User: What is the target, and where does the antibody sit?

Expert: It is an integrase from Methylovulum, possibly just one domain. The antibody Fv covers a helical surface, neighbouring loops and the start of the chain. All structures and binding effects here are a prediction model's estimates, not measurements.

User: The target sequence is: MSILADEIRRLAHRYVRKGGKAHRRKQVQKLLLFVAWVETQEPVGHPARLGKRHVIGFWRAHDGLSDKTRYGYWLALCVLWGWLDKPGKPPRPFLRG
The starting Fv is: VH: QVQLQESGAEVMKPGASVKISCKATGYDDIFLAAEWVKQRPGHGLEWIGEIWPALGKAYYNEKFKGKATFTADTSSNTAYMQLSSLTSEDSAVYYCARAYGSTDYWGQGTTLTVSS VL: DIELTQSPATLSVTPGDSVSLSCRASQSNSKYLHWYQQKSHESPRLLIKYVSTLESGIPSRFSGSGSGTDFTLSINSVETEDFGMYFCQQRYKQQITFGGGTKLEIK

Here is the predicted structure of the unmutated complex.
């Protein structure tokens, strides 16, 4: 069991809204996959320690995913940025913003 | 509840190939990561590697590169491990397991016997 | 590669005894050290994750400790259901290693 995954599930509990529940569940699954993978690379310990370098590392490691798939992960990461009250948006899969 | 169900025991000849399956049930729509572990009598547990189906990534222990190949079918929540060019040293119990920070769910094991 | 050395290889005890099982890593790498129990003819199960965190449903007589390269699984007042094999595992950047195991058996 991933430490970050438990915290993501805790944050996601407050993400429940009428309509779009299937979409939100899929976004949470993408976040669980992201944090599980990050934890294989380094100990993070808490979601607040997730940052731009972890997102950039995720893009570099998975450059074989389609642009559409990576955009879906980026949208989920934007939700995570909001939960963590981080300024701006997470890095995009392509260097041109 | 998450459960991992492996395919049944196999008896194979040296030089053959075998494909072991691992089906996850009681699980969400996505199979995050599956790992494979070998256990021989008198030996401990050896990590073979893992597959991340949604990321299209497989990671292998160097010792098992060329021996094991991982695939997955996300529509059926099933992971597969193929072992090639079997020898008597491949006789073992093979576990599939869920990789999620730790190894928290284990299959029942698949016994493979390779005999000449 | 990280090597994990478990000692002793076999520990013979009477129910009610308290015991400690050692796991030593060849490198000081991370806090991602986990302990598993495997009873005869069963799959392993997770006991302790991240050195000292007890997995849900595991009795409180189990505890983990350690840092650096030296880690310990402690069982306070062994019960008959505790006999079996115990493995440590370290995970780091897709380098996953199990220790050779300690057999806990009835004296």
């Amino acid at each position: 069991m991933s430490i970050l995954a438990d915290e993501i599930r805790r944050l996601a509990h407050r993400y429940v809204r009428k309509g779009g529940k299937a979409h939100r569940r899929k976004q949470v699954q993408k976040l669980l996959l992201f944090v599980a993978w990050v934890e294989t690379q380094e100990p993070v310990g808490h979601p607040a320690r997730l940052g731009k370098r972890h997102v950039i590392g995720f893009w570099r490691a998975h450059d074989g995913l389609s642009d559409k798939t990576r955009y879906g992960y980026w949208l989920a990461l934007c939700v995570l940025w909001g939960w963590l009250d981080k300024p701006g948006k997470p890095p995009r899969p392509f260097l041109r913003g | 509840q998450v459960q991992l169900q492996e395919s049944g025991a196999e008896v194979m000849k040296p030089g053959a190939s075998v494909k072991i399956s691992c089906k996850a049930t009681g699980y969400d729509d996505i199979f995050l990561a599956a790992e494979w572990v070998k256990q021989r009598p008198g030996h401990g547990l050896e990590w073979i590697g893992e597959i991340w189906p949604a990321l299209g990534k497989a990671y292998y222990n160097e010792k098992f590169k060329g021996k094991a190949t991982f695939t997955a079918d996300t529509s059926s929540n099933t992971a597969y491990m193929q072992l090639s060019s079997l020898t008597s040293e491949d006789s073992a119990v093979y576990y599939c397991a869920r990789a999620y920070g730790s190894t928290d769910y284990w299959g029942q094991g698949t016994t493979l016997t390779v005999s000449s | 590669d990280i090597e994990l050395t478990q000692s002793p290889a076999t520990l013979s005890v009477t129910p009610g005894d308290s015991v400690s099982l050692s796991c030593r890593a060849s490198q000081s790498n991370s806090k991602y050290l986990h302990w598993y129990q495997q009873k005869s003819h069963e799959s392993p199960r997770l006991l302790i994750k991240y050195v000292s965190t007890l997995e849900s449903g595991i009795p409180s007589r189990f505890s983990g400790s350690g840092s650096g390269t030296d880690f310990t699984l402690s069982i306070n007042s062994v019960e008959t259901e505790d006999f079996g094999m115990y493995f440590c595992q370290q995970r780091y950047k897709q380098q996953i290693t199990f220790g050779g195991g300690t057999k806990l058996e009835i004296k």
What holds them together?

Expert: Numbering is sequential along each chain; binder residues carry VH or VL, and unmarked residues are the target's. VH CDR-H2 lies against Leu33, Trp37, Phe58 and His62, while VL CDR-L3 hydrogen-bonds to Thr40 and Gln41. Each mutant is compared with the parent sequence, the best design so far, and replaces it only by improving on it.

User: VH Trp52 rests on Leu33, Ala36, Trp37 and Thr40; VL Glu55 grazes Met1. Do VH W52D and VL E55K give the target a stronger partner?

Expert: No, a far weaker one is predicted, with no reliable binding pose. Replacing a large ring with a charge on this hydrophobic patch is the likely problem, though the mutations aren't separated.

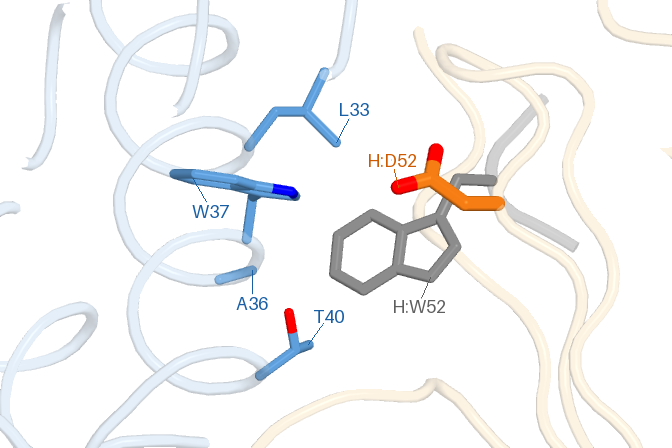
VH W52D beside Leu33, Ala36, Trp37 and Thr40, with the old side chain gray, the new orange and target residues blue. Each close-up shows one of several predicted models, with close polar atoms joined by dashes; a bond that most other predictions lack is treated as absent in the text.

User: VH Gly101 and VH Thr103 make no lasting contact. Would G101V with T103N hurt the grip?

Expert: No, the predicted grip improves, and this becomes the parent sequence. VH Val101 lies against Glu39, VH Asn103 stays uninvolved, and VH Tyr100 gains hydrogen bonds to Ser2 and Glu39. The pair may steady CDR-H3, since valine is less flexible than glycine.

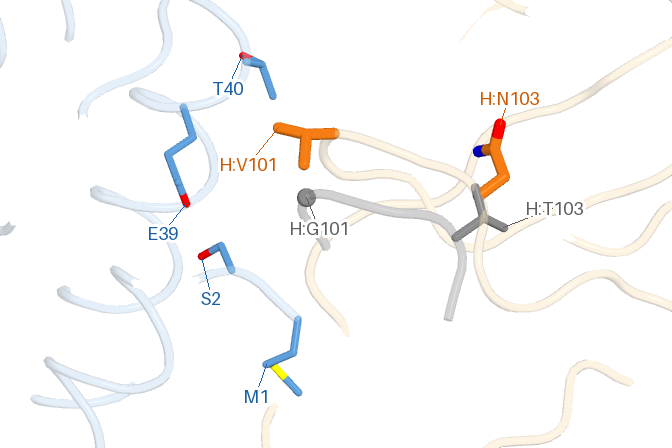
VH G101V and T103N with Met1, Ser2, Glu39 and Thr40.

User: VL Lys93 touches Gln41 and makes a backbone-to-backbone hydrogen bond with Thr40. Does K93H make a better binder?

Expert: No, a worse one in the prediction. The histidine keeps those contacts and adds a hydrogen bond to Gln41's backbone, while VH Leu32 reaches Met1. The contacts don't explain the decline.

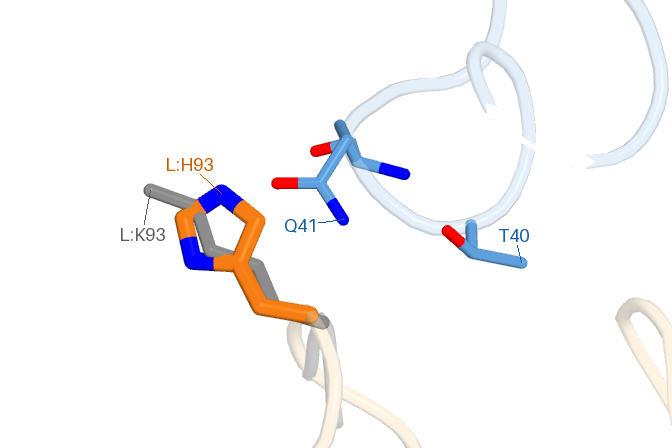
VL K93H with Thr40 and Gln41.

User: VH Lys57 hydrogen-bonds to Ala61's backbone and touches His62. VH Tyr100 hydrogen-bonds to Ser2 and Glu39 and touches Ala36. Which way do K57L and Y100M push binding?

Expert: Sharply downward, as modelled. The leucine retains His62 and the methionine Ala36, but these nonpolar side chains give up the hydrogen bonds, which probably contributes.

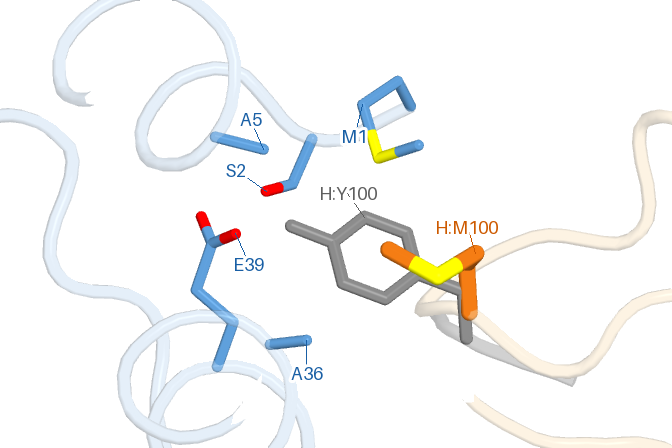
VH Y100M near Ser2, Ala36 and Glu39.

User: VL Tyr32 lies against Glu39 and Pro43, hydrogen-bonding to Glu39's backbone. Is VL Y32H harmful or helpful alongside VH Y100S, which replaces the tyrosine bonded to Ser2 and Glu39?

Expert: Harmful, the model suggests. The serine only brushes Thr40, and the histidine keeps just Pro43. Releasing Glu39 from both chains at once may be the cost.

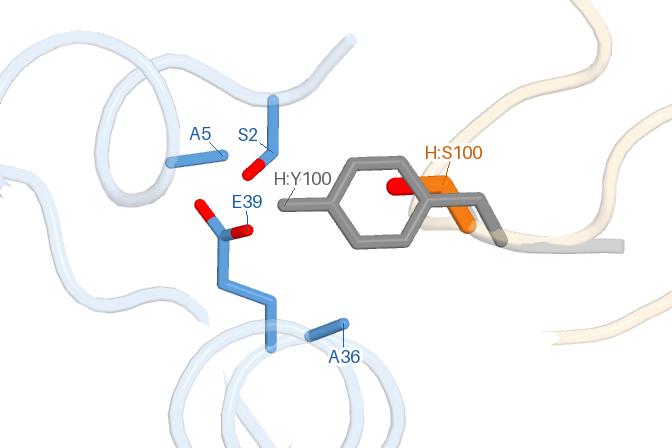
VH Y100S near Ser2, Ala36 and Glu39.

User: VH Asp29 forms a salt bridge with Arg9; VH Leu55 nestles among Phe58, His62 and Tyr73. D29E with L55A: good idea or bad?

Expert: Bad; predicted binding collapses, leaving no dependable pose. Glutamate preserves the charge but lengthens the reach, and alanine is probably too small for the aromatic cluster. Either could be responsible.

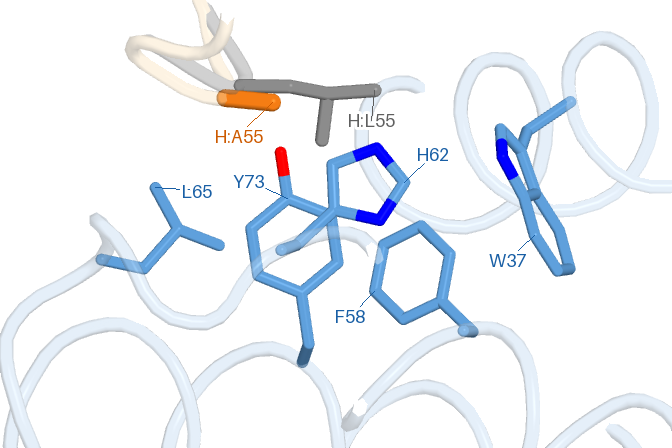
VH L55A with Trp37, Phe58, His62, Leu65 and Tyr73.

User: VH Gly56 has no stable target contact. Does G56R give the target a stronger partner?

Expert: Yes, a stronger one is predicted, so the mutation joins the parent sequence. The arginine makes no consistent contact in this model either, leaving the gain unexplained.

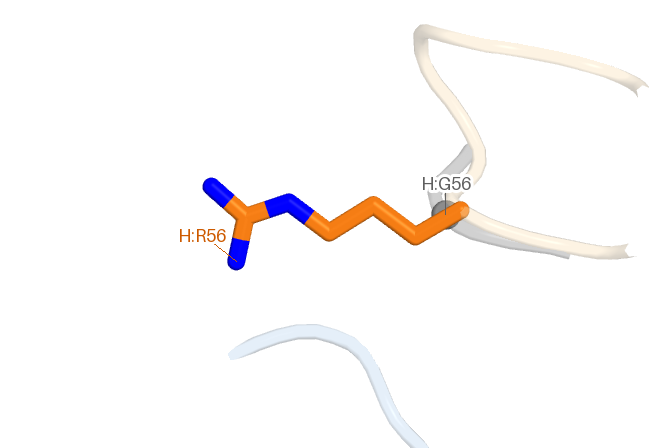
VH G56R, with no target residue close enough to draw.

User: VH Asp29 pairs with Arg9 and touches the target's Leu32; VL Tyr32 holds Glu39 and Pro43. Would VH D29R with VL Y32V hurt the grip?

Expert: Yes, it is expected to weaken. Neither replacement keeps a steady contact, and VH Ile30 and VH Ala54 leave Leu33. Arginine likely repels Arg9, while valine lacks tyrosine's reach and hydroxyl.

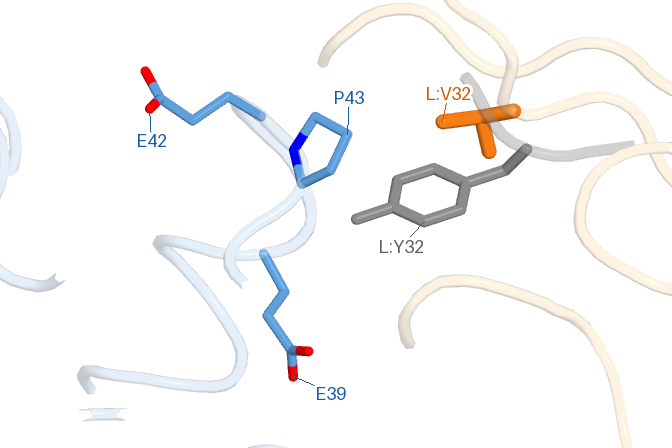
VL Y32V with Glu39, Glu42 and Pro43.

User: VH Tyr59 hydrogen-bonds to Trp37; VL Lys93 engages Thr40 and Gln41. Do VH Y59E and VL K93R make a better binder?

Expert: No, a much worse one is predicted, without a trustworthy pose. Glutamate may sit poorly beside Trp37, but the arginine can't be cleared just because it preserves charge.

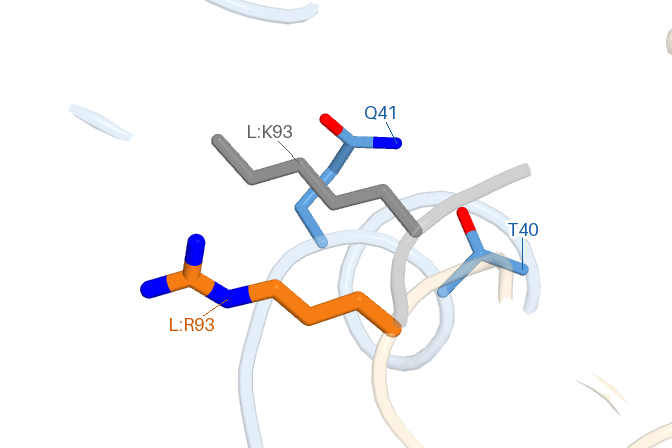
VL K93R with Thr40 and Gln41.

User: VH Leu55 touches Leu33, Trp37, Phe58, His62 and Tyr73; VL Gln94 hydrogen-bonds to Thr40 and Gln41. Where do VH L55I and VL Q94Y push binding?

Expert: Steeply downward in the prediction, and no convincing pose emerges. Isoleucine branches closer to the backbone and may fit the cluster badly; tyrosine probably can't reproduce the amide's hydrogen bonds.

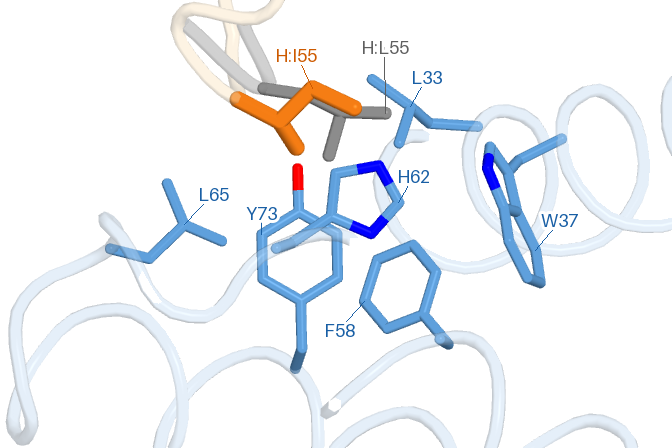
VH L55I among Leu33, Trp37, Phe58, His62 and Tyr73.

User: VH Tyr100 now touches Met1, Ser2 and Ala36, hydrogen-bonding to Ser2's backbone; VH Asp104 skims Met1. Are Y100S and D104F harmful or helpful?

Expert: Helpful, by prediction, and both enter the parent sequence. VH Phe104 presses against Met1, while VH Ser100 and VH Val101 bond backbone-to-backbone with Met1 and Ser2, respectively. VH Val101 leaves Glu39; VL Tyr32 gains Ile3 and shifts its hydrogen bond from Glu39's backbone to its side chain.

The smaller serine may let the target's N-terminus settle against a new hydrophobic partner. Y100S also appears in the weaker mutant with VL Y32H, so its companion mutation evidently matters.

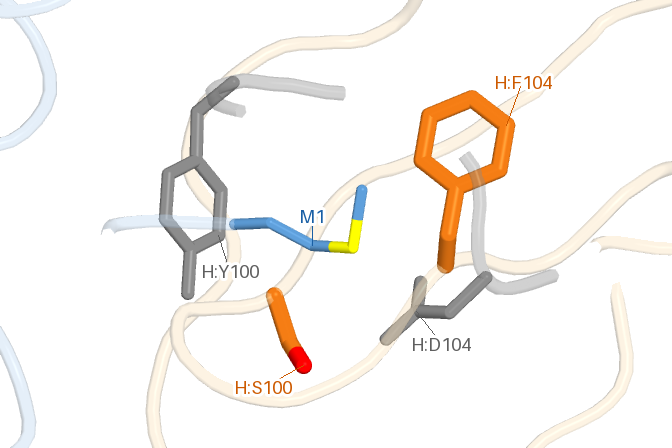
VH Y100S and D104F with Met1, the old binder overlaid on the new pose.

User: VL Tyr32 touches Ile3 and Pro43 and hydrogen-bonds to Glu39. VL Tyr50 touches Ile3 and bonds to Ser2's backbone. Y32V with Y50W: good idea or bad?

Expert: Bad; computed affinity plunges. The valine meets Gln41, and the tryptophan takes up Glu39 and Pro43. New contacts appear elsewhere, but VL His34 loses Met1 and VH Lys57 loses Ala61. Loosening the N-terminus probably outweighs the gains.

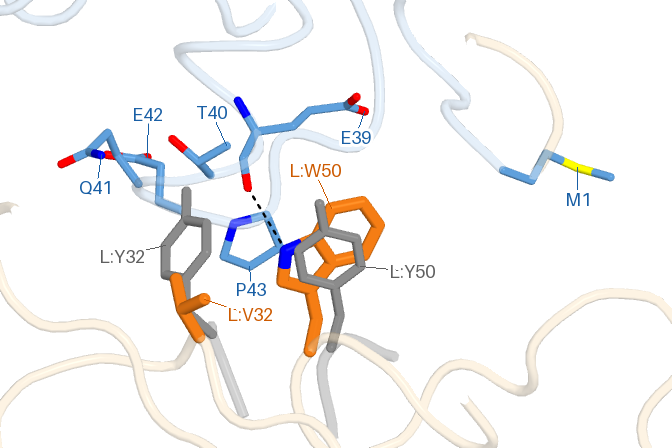
VL Y32V and Y50W near Met1, Glu39, Gln41 and Pro43, the old binder overlaid on the new pose.

User: VH Asp29 pairs with Arg9; VL Gln94 hydrogen-bonds to Thr40 and Gln41. Do VH D29F and VL Q94T give the target a stronger partner?

Expert: No, a far weaker one is expected, and no pose is credible. Phenylalanine can't form the salt bridge, and threonine may be too short to replace glutamine.

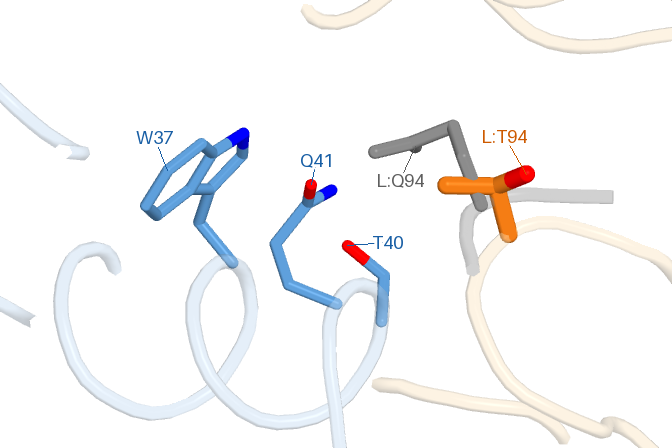
VL Q94T with Trp37, Thr40 and Gln41.

User: VH Ala99 brushes Met1, and VH Phe104 rests against it. Would A99G with F104I hurt the grip?

Expert: Yes, modelled binding weakens. The glycine still brushes Met1, but the isoleucine loses it, and both VL Tyr32 and VL Tyr50 shed contacts. Hydrophobicity alone may not replace the ring's reach, though glycine could also loosen the loop.

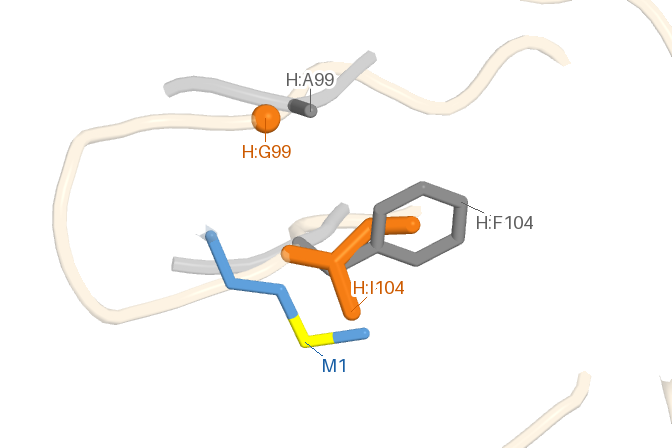
VH A99G and F104I with Met1.

User: VL Tyr32 holds Ile3, Glu39 and Pro43; VL Arg91 leans on Thr40. Do Y32L and R91H make a better binder?

Expert: No, a much worse one, computationally. The leucine only grazes Glu39 and Thr40, and the histidine Thr40. The parent's contacts from VH Arg56 to Leu65 and VH Val101 to Ser2 also vanish, suggesting that shorter side chains here unsettle the wider interface.

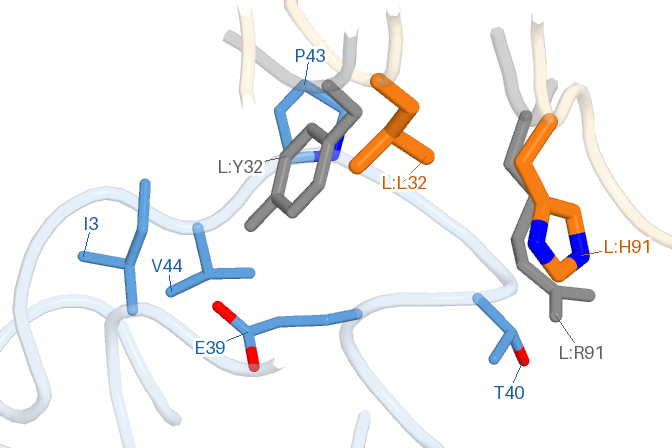
VL Y32L and R91H near Ile3, Glu39, Thr40 and Pro43.

User: VH Leu32 touches Met1, Leu33 and Ala36, and VL Arg91 touches Thr40. Which way do VH L32Y and VL R91S push binding?

Expert: Strongly downward, the model says. The tyrosine keeps those contacts and adds a hydrogen bond to Met1's backbone, whereas the serine disengages. That points toward the lost arginine, although crowding by tyrosine remains possible.

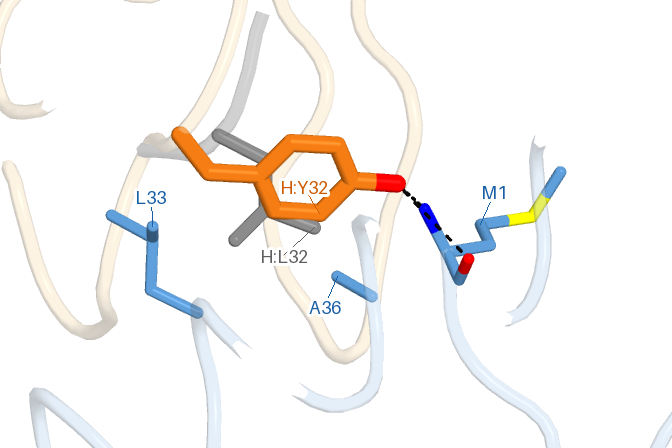
VH L32Y with Met1, Leu33 and Ala36.

User: VH Leu55 meets Trp37, Phe58, His62 and Tyr73; VL Tyr32 meets Ile3, Glu39 and Pro43. Are VH L55I and VL Y32N harmful or helpful?

Expert: Very harmful, as predicted by the model. The isoleucine keeps His62 but trades the other rings for Leu33 and Leu65. The asparagine only bonds to Glu39's backbone. Both positions seem to need shape as well as suitable chemistry.

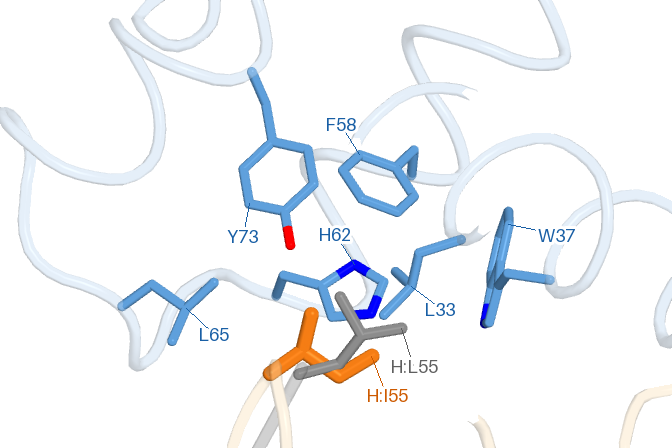
VH L55I among Leu33, Trp37, Phe58, His62, Leu65 and Tyr73.

User: VH Trp52 covers Leu33, Ala36, Trp37 and Thr40; VL Tyr50 holds Ser2 and Ile3. VH W52I with VL Y50W: good idea or bad?

Expert: Bad; predicted binding drops steeply and the pose shifts. The isoleucine merely skims Met1 and Ala36, while the new tryptophan lands on Arg9, Arg10 and His13. Losing the broad VH ring probably removes an anchor, though VL Y50W may share the blame.

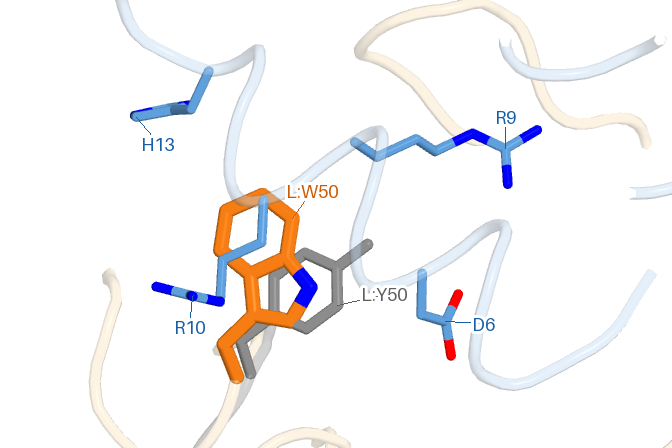
VL Y50W with Asp6, Arg9, Arg10 and His13, the old binder overlaid on the new pose.

User: Which design comes out best?

Expert: The one carrying VH G56R, Y100S, G101V, T103N and D104F, with VL unchanged. It is predicted to bind far better than the start, with a confidently modelled interface.
Its sequence is: VH: QVQLQESGAEVMKPGASVKISCKATGYDDIFLAAEWVKQRPGHGLEWIGEIWPALRKAYYNEKFKGKATFTADTSSNTAYMQLSSLTSEDSAVYYCARASVSNFYWGQGTTLTVSS VL: DIELTQSPATLSVTPGDSVSLSCRASQSNSKYLHWYQQKSHESPRLLIKYVSTLESGIPSRFSGSGSGTDFTLSINSVETEDFGMYFCQQRYKQQITFGGGTKLEIK

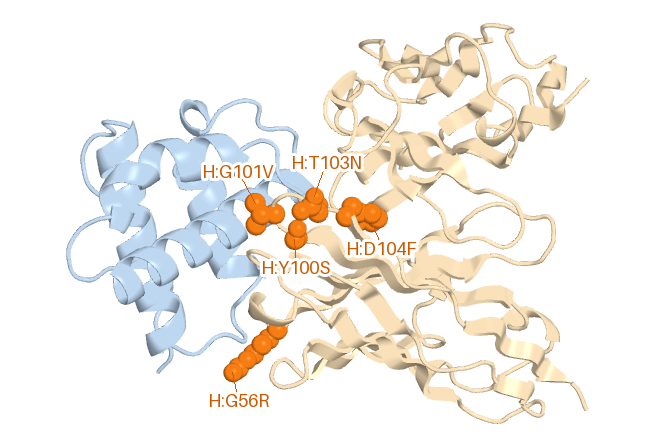
The final complex, target pale blue and binder pale orange, with side chains that differ from the start as orange spheres.

User: What does this target want from a binder?

Expert: The predictions favor a broad aromatic at VH Trp52 over Leu33, Ala36 and Trp37, and leucine's shape at VH Leu55 among the target's rings. They favor an acid at VH Asp29 facing Arg9, arginine at VH 56, and hydrogen bonds from VH Lys57 to Ala61 and VH Tyr59 to Trp37.

At the N-terminus, they favor backbone pairing by VH Ser100 and VH Val101, with VH Phe104 against Met1. VL Tyr32 and VL Tyr50 supply rings for Ile3 and hydroxyls for Glu39 and Ser2, while the long polar VL Arg91 and VL Gln94 engage Thr40.

They argue against shrinking the anchors, reversing the charge opposite Arg9, histidine at VL 93, and trusting added contacts or conservative substitutions on sight. Most mutations come in pairs, so preferences at individual positions remain largely inferences.